# Reshaping a minibinder for carboxymuconolactone decarboxylase

The target is a bacterial protein annotated as a carboxymuconolactone decarboxylase. The site is a mostly helical surface, plus the start of the chain, that mixes hydrophobic and charged side chains.

Target sequence: MSYELPSQFKDLAGEYPDVCKAFENLGTQCHEAGPLGEKTRRLVKLGIAIGTGSEGASHSAVRNALNAGVSKEEIMHVGILAITTIGLPHALAAMTWIKDMFEKS

Starting 77-residue minibinder: MSNAEIVREKVREFAGGDEEKVDAVADRILELAAEGEIEQARALLLIVAVAATGDPTDDNYKEALAAVRKYFEEKNR

Co-folded model of the target and the binder:
């Protein structure tokens, strides 16, 4: 199994699948709870992912935004907006992660 | 493309990294589904996706989950 998953992940999946199911349902409910359209939700999720500094979350958020029809220019603008809040070095890293996904699209 | 191939493709896309390790994760998920352990298969897929992407609504995760459910149905008729 493990390609080195932490043991608590294996325990959670094996012993508490209903907790995992509830978490997935919470994610869906948060996504659908309000009036924001899909493009707007995906741009907001990208901003949050960039703010957490996660490469994987940022890659995922860019891919999901592109799938929703968000333009590359709009996605890059989220990276630009981050500069004054998370600082230039972190924002430049995020812009690299954004461009990673443009090469794949 | 078979449901097993879809699961592998989507896990590779959202998890990235070493393809052999990613494929081993996907194969374990498929094994659980084939054994009738659909809720454990679903839970493992979710944990891998969230660890990699931080988003339980990720499009590739959702597609992989649908394929896992179809694979479960195929193997457990």
């Amino acid at each position: 199994m493990s390609y080195e998953l932490p043991s608590q992940f294996k325990d959670l999946a094996g012993e508490y699948p209903d907790v995992c199911k509830a978490f997935e349902n919470l994610g869906t409910q948060c996504h659908e709870a309000g009036p924001l359209g899909e493009k707007t939700r995906r741009l907001v999720k990208l901003g949050i992912a960039i703010g957490t500094g996660s490469e994987g979350a940022s890659h995922s958020a860019v891919r999901n935004a592109l799938n929703a029809g968000v333009s590359k220019e709009e996605i890059m603008h989220v990276g630009i907006l981050a500069i004054t809040t998370i600082g230039l070095p972190h924002a430049l890293a995020a812009m690299t992660w954004i461009k990673d996904m443009f090469e794949k699209s | 493309m078979s449901n097993a191939e879809i699961v592998r493709e989507k896990v590779r896309e959202f998890a990235g990294g070493d393809e052999e390790k990613v494929d081993a994760v996907a194969d374990r998920i498929l094994e659980l589904a084939a054994e009738g352990e659909i809720e454990q298969a679903r839970a493992l897929l979710l944990i891998v996706a969230v660890a990699a992407t931080g988003d339980p609504t990720d499009d590739n995760y959702k597609e992989a989950l649908a394929a896992v459910r179809k694979y479960f149905e195929e193997k457990n008729r």

Nothing here is measured; every structure and every effect on binding is a prediction. Each round makes replacements in the working design, the best binder so far, and is judged against it. Residues belong to the binder unless marked as the target's.

## Round 1: Glutamate in place of Thr53, lysine in place of Asn60

Problem: Do these replacements weaken or strengthen predicted binding?

Solution: They weaken it sharply, leaving no reliable pose. Thr53, on helix 3, normally rests against target Ser60, and Asn60, on helix 4, against target Arg63. Glutamate may be too long for the first spot, while lysine may repel the arginine.

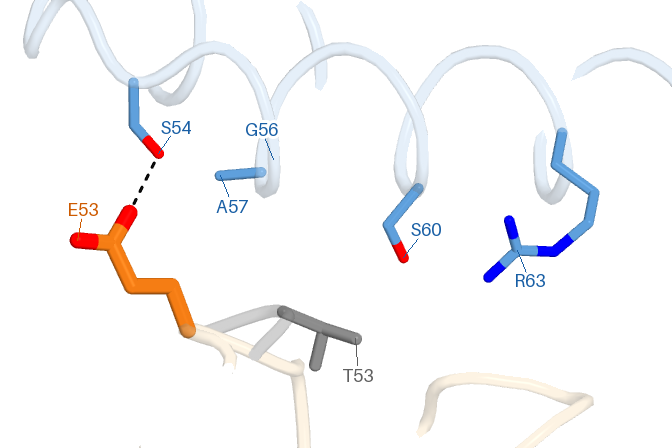
Glutamate in place of Thr53 near target Ser60 and Arg63, with the old side chain gray, the new orange and target residues blue. Each close-up shows one of several predicted models, with close polar atoms joined by dashes; the text goes by what most predictions agree on, which may be fewer bonds.

## Round 2: Asparagine in place of Glu39, phenylalanine in place of Asp55

Problem: True or false: this pair boosts predicted affinity.

Solution: False; it falls steeply, and the model cannot place the binder confidently. Glu39 only grazes the target, but the loop residue Asp55 forms a salt bridge with target Arg42. Phenylalanine cannot pair with that charge, making it the likelier culprit.

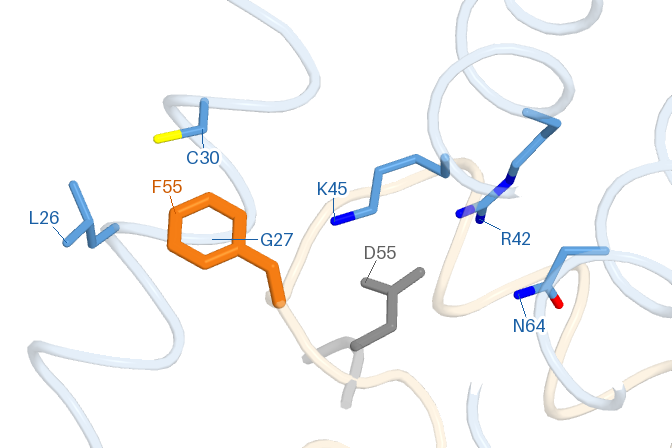
Phenylalanine in place of Asp55, overlaid on the earlier pose near target Arg42 and Lys45.

## Round 3: Arginine in place of Ala52, phenylalanine in place of Asp58, leucine in place of Tyr61

Problem: What would you expect from this trio?

Solution: Expect much weaker binding, with no dependable pose. Asp58 hydrogen-bonds to target Ser60 and Asn64 and pairs with target Arg63, while Tyr61 hydrogen-bonds to target Glu24. Hydrophobic side chains can do neither job. Arginine also adds bulk where Ala52 skims target Gly56 and Ala57.

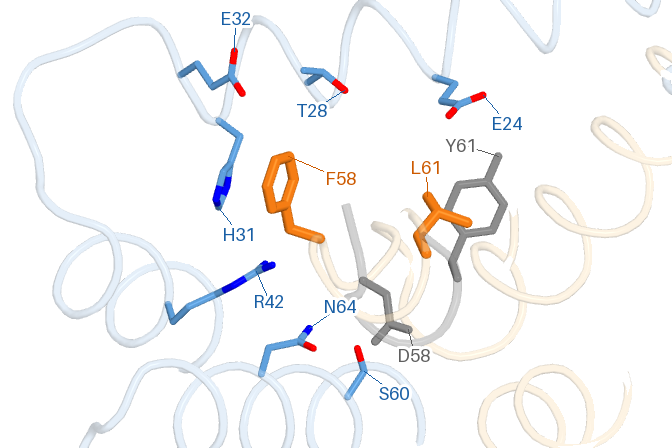
Phenylalanine in place of Asp58 and leucine in place of Tyr61, overlaid on the earlier pose near target Glu24, Ser60 and Asn64.

## Round 4: Alanine in place of Ile47, lysine in place of both Thr53 and Pro56

Problem: Can I make these replacements without losing predicted binding?

Solution: No, it likely drops a long way, and the pose becomes uncertain. Ile47 nestles among target Phe9, Leu12, Ala13 and Cys20, a hydrophobic patch that alanine probably cannot fill. The lysines put charge where Thr53 meets target Ser60 and Pro56 meets target Phe23.

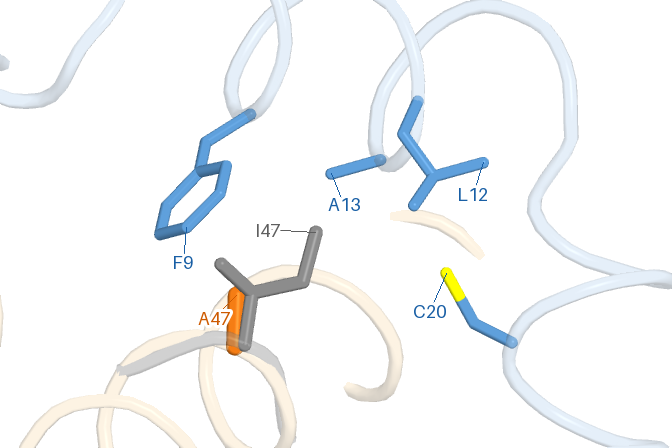
Alanine in place of Ile47, overlaid on the earlier pose near target Phe9, Leu12, Ala13 and Cys20.

## Round 5: Aspartate in place of Glu13, glutamine in place of Thr53

Problem: What is the expected outcome for binding?

Solution: Probably diminished binding, again without a trustworthy pose. Glu13, on helix 1, only brushes target Arg63. Negative, positive and neutral successors to Thr53 have now all appeared in losing designs. All are longer than threonine, suggesting limited room beside target Ser60, though none is tested alone.

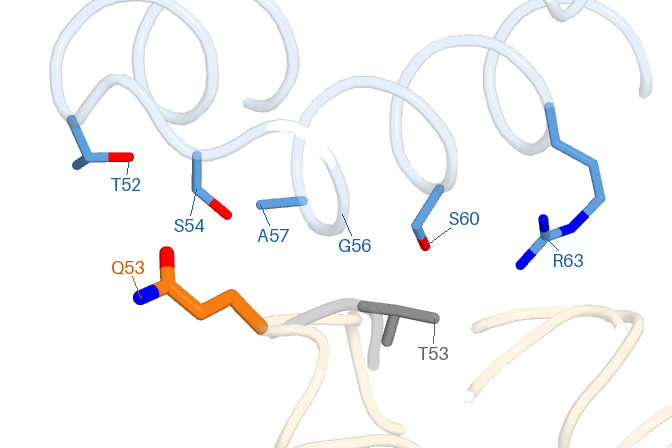
Glutamine in place of Thr53 near target Ala57, Ser60 and Arg63.

## Round 6: Alanine in place of Leu44, phenylalanine in place of Val50

Problem: Does this pair weaken or strengthen predicted binding?

Solution: It weakens it greatly, and no convincing pose emerges. Val50 already sits against target Phe23, so a ring may overcrowd that contact. Shrinking Leu44 may also remove support near target Leu5 and Ala13.

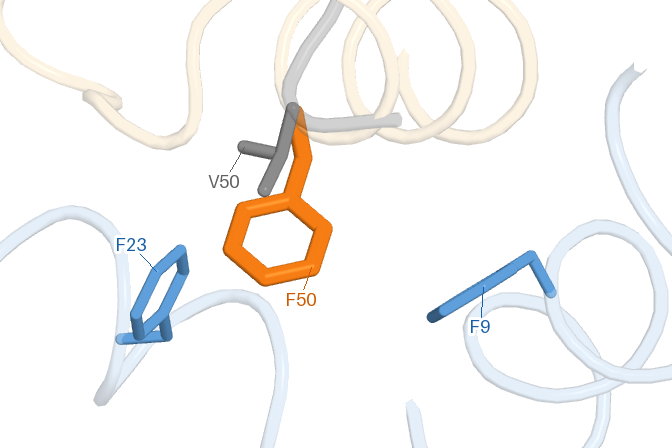
Phenylalanine in place of Val50 near target Phe9 and Phe23.

## Round 7: Serine in place of Ala26, lysine in place of Glu39

Problem: True or false: these replacements raise predicted affinity.

Solution: True, by a wide margin, and both enter the working design. Where Glu39 made only glancing contact, lysine lies against target Pro17 and forms a salt bridge with target Asp18. That charge match is a plausible explanation, since position 26 makes no lasting contact either way. Elsewhere, Ala24 gains contact with target Tyr3 and Leu44 with target Ala13, while the binder's Arg42 stops pressing on target Lys21.

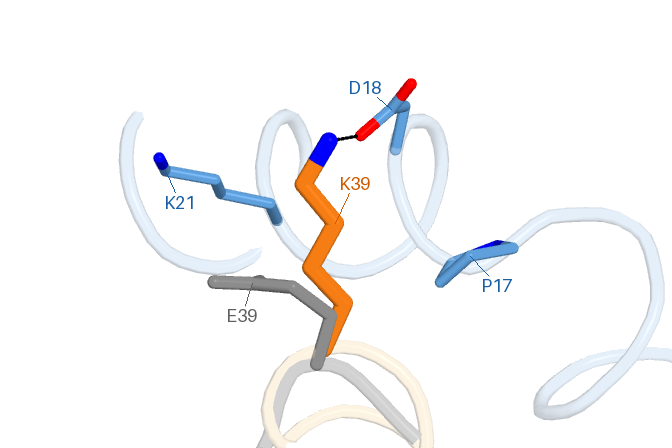
Lysine in place of Glu39 near target Pro17, Asp18 and Lys21.

## Round 8: Arginine in place of Gln40, glutamate in place of both Ala51 and Arg69

Problem: What would you expect from these replacements?

Solution: Expect stronger binding, probably; all three carry forward. Arg40 keeps glutamine's contact with target Gly14 and adds a hydrogen bond to its backbone, which may help anchor helix 3. Glu51 leans on target Phe9 as alanine did, and position 69 stays off the interface.

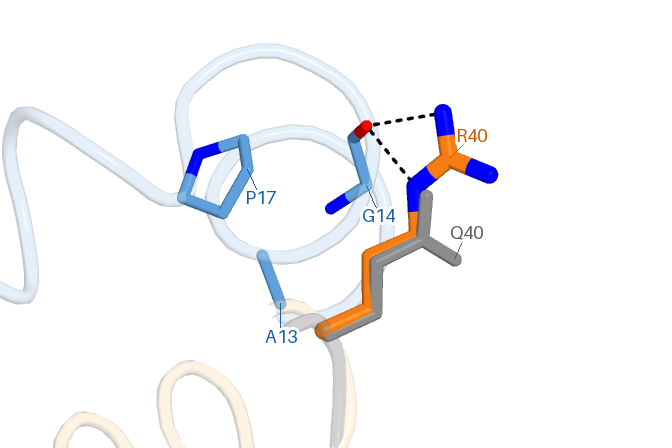
Arginine in place of Gln40 near target Ala13, Gly14 and Pro17.

## Round 9: Tryptophan in place of Phe14, asparagine in place of Tyr61

Problem: Can I swap these in and keep the predicted binding?

Solution: No, it likely falls heavily. Tyr61 both lies against target Glu24 and hydrogen-bonds to it; the shorter asparagine does neither. Trp14 loses phenylalanine's faint contact with target Arg63. New contacts elsewhere, with target Leu5 and Pro17, apparently do not compensate.

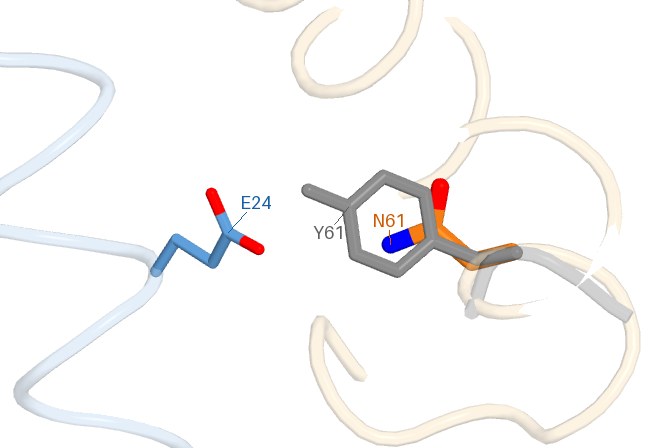
Asparagine in place of Tyr61 near target Glu24.

## Round 10: Methionine in place of both Arg42 and Val48, phenylalanine in place of Tyr61

Problem: What binding outcome is expected here?

Solution: Probably greatly diminished binding. The binder's Arg42 bridges to target Glu24 and Val48 touches target Phe9, but neither methionine holds a contact. Phe61 still rests on target Glu24 yet lacks the hydroxyl for a hydrogen bond. That acid thus loses two polar partners, which may outweigh removing a positive charge near target Lys21.

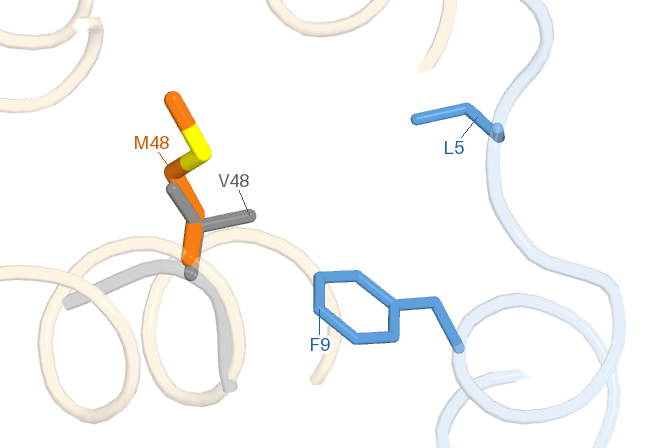
Methionine in place of Val48 near target Leu5 and Phe9.

## Round 11: Tyrosine in place of Leu44, alanine in place of Ile47, aspartate in place of Thr57

Problem: Does this trio weaken or strengthen predicted binding?

Solution: It weakens it severely, with no credible pose. Tyrosine may crowd target Phe9 and Ala13, while alanine again trims Ile47's hydrophobic reach. Thr57 fits against target Gly27 and His31 and hydrogen-bonds to target Arg42. Aspartate could suit that arginine's charge but lacks threonine's shape.

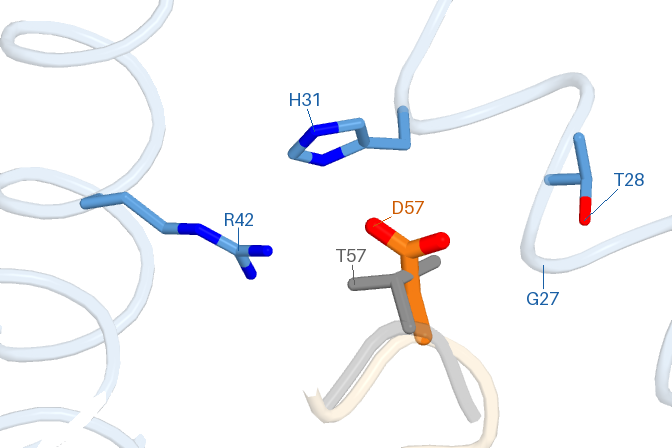
Aspartate in place of Thr57 near target Gly27, His31 and Arg42.

## Round 12: Leucine in place of Glu20, phenylalanine in place of both Ala43 and Asp55

Problem: True or false: these replacements boost predicted affinity.

Solution: False; it plunges, and the binder's placement is unresolved. Ala43 tucks among target Ala13, Pro17 and Cys20, where a ring probably cannot fit. Phe55 again removes the acid facing target Arg42, and leucine changes the side chain touching target Ser2.

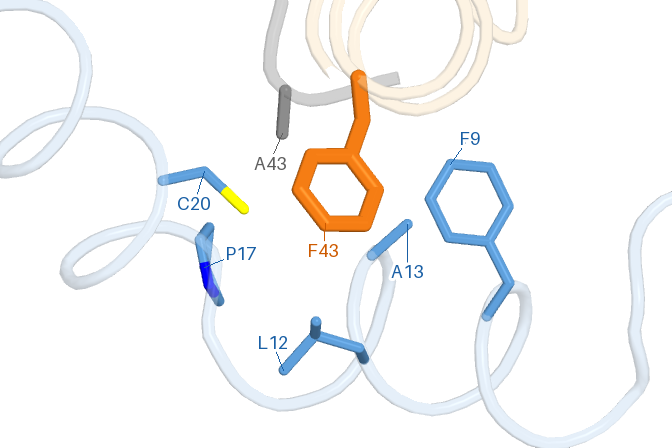
Phenylalanine in place of Ala43 near target Ala13, Pro17 and Cys20.

## Round 13: Leucine in place of Lys21, glutamate in place of Lys39

Problem: What would you expect from this pair?

Solution: Expect far weaker binding. Leu21 keeps lysine's contact with target Tyr3, but restoring Glu39 gives up the salt bridge to target Asp18. The binder's Arg42 also loses its bridge to target Glu24, while Val25 gains contact with target Leu5. This supports a role for Lys39 without isolating it.

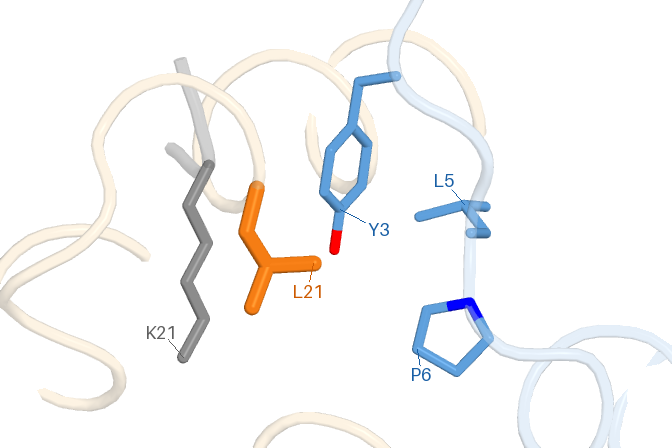
Leucine in place of Lys21 near target Tyr3 and Leu5.

## Round 14: Glutamate in place of Ile6, isoleucine in place of Leu65, lysine in place of Ala66

Problem: Can I make these replacements and preserve predicted binding?

Solution: Yes, it should improve, and all three join the working design. None of the new side chains holds a target contact, and Leu65 only grazed target Glu24. Elsewhere, contact with target Pro17 passes from Lys39 to Arg40, and Leu44 trades target Phe9 for target Leu5. These shifts do not clearly explain the gain.

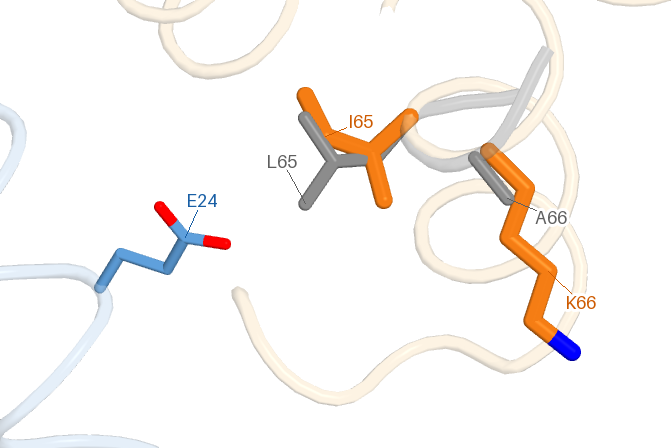
Isoleucine in place of Leu65 and lysine in place of Ala66, shown with target Glu24.

## Round 15: Phenylalanine in place of Val25, methionine in place of Leu46, asparagine in place of Asp59

Problem: What is the expected effect on binding?

Solution: Probably diminished binding. Asp59 pairs with target Arg42 and hydrogen-bonds to target Asn64 and Asn67; neutral asparagine keeps only its backbone bond to target Asn64. That loss may outweigh Phe25's closer contact with target Tyr3 and Leu5. Met46 stays on target Cys20 but exchanges target Glu24 for target Phe23.

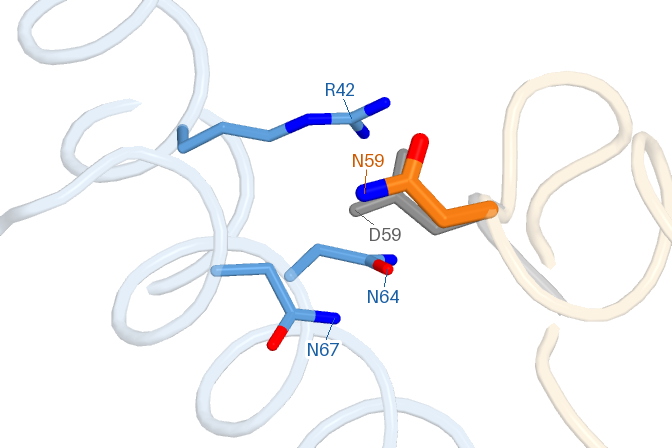
Asparagine in place of Asp59 near target Arg42, Asn64 and Asn67.

## Round 16: Alanine in place of Lys21, tyrosine in place of Arg40

Problem: Do these replacements weaken or strengthen predicted binding?

Solution: They weaken it substantially. Tyr40 touches target Ala13 and Gly14 but loses arginine's hydrogen bond to the latter's backbone. Contact with target Pro17 returns to Lys39, and Ala21 still meets target Tyr3. The missing bond is a plausible cause, though the shorter side chain at 21 could contribute.

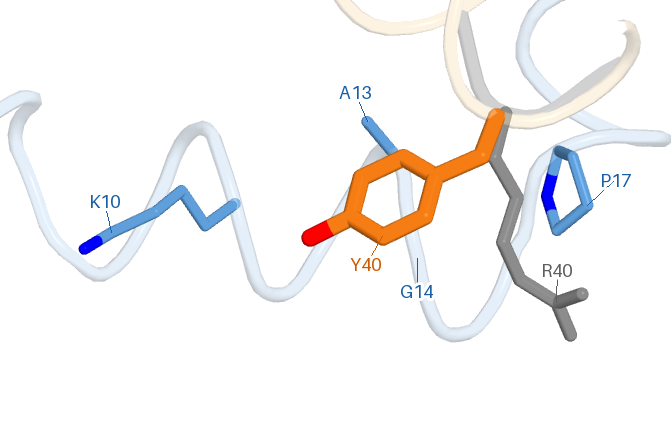
Tyrosine in place of Arg40 near target Ala13, Gly14 and Pro17.

## What this target wants

The best design combines rounds 7, 8 and 14. It has a confidently modelled interface and is predicted to bind far better than the start.

Final sequence: MSNAEEVREKVREFAGGDEEKVDAVSDRILELAAEGEIKRARALLLIVAVEATGDPTDDNYKEAIKAVEKYFEEKNR

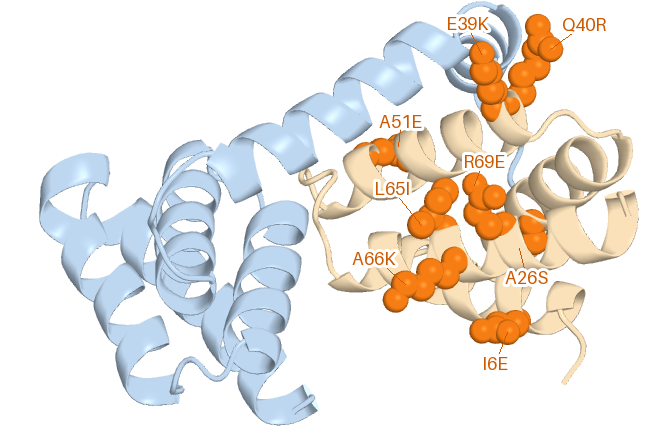
The final complex, with the target pale blue, the binder pale orange and side chains that differ from the start as orange spheres.

Every round changes several residues, so lessons about single positions are inferences. Along helix 3, the predictions favor a small Ala43 and aliphatic Leu44, Ile47, Val48 and Val50 against the hydrophobic surface around target Phe9, Ala13, Cys20 and Phe23. They also favor Lys39 opposite target Asp18, Arg40 reaching the backbone of target Gly14, and both the binder's Arg42 and Tyr61 engaging target Glu24.

Around the following loop, they favor aspartates at 55, 58 and 59, facing target Arg42, Lys45 and Arg63, with compact threonines at 53 and 57. They argue against adding rings to helix 3, shrinking Ile47, lengthening Thr53, removing Tyr61's hydroxyl or neutralizing those aspartates.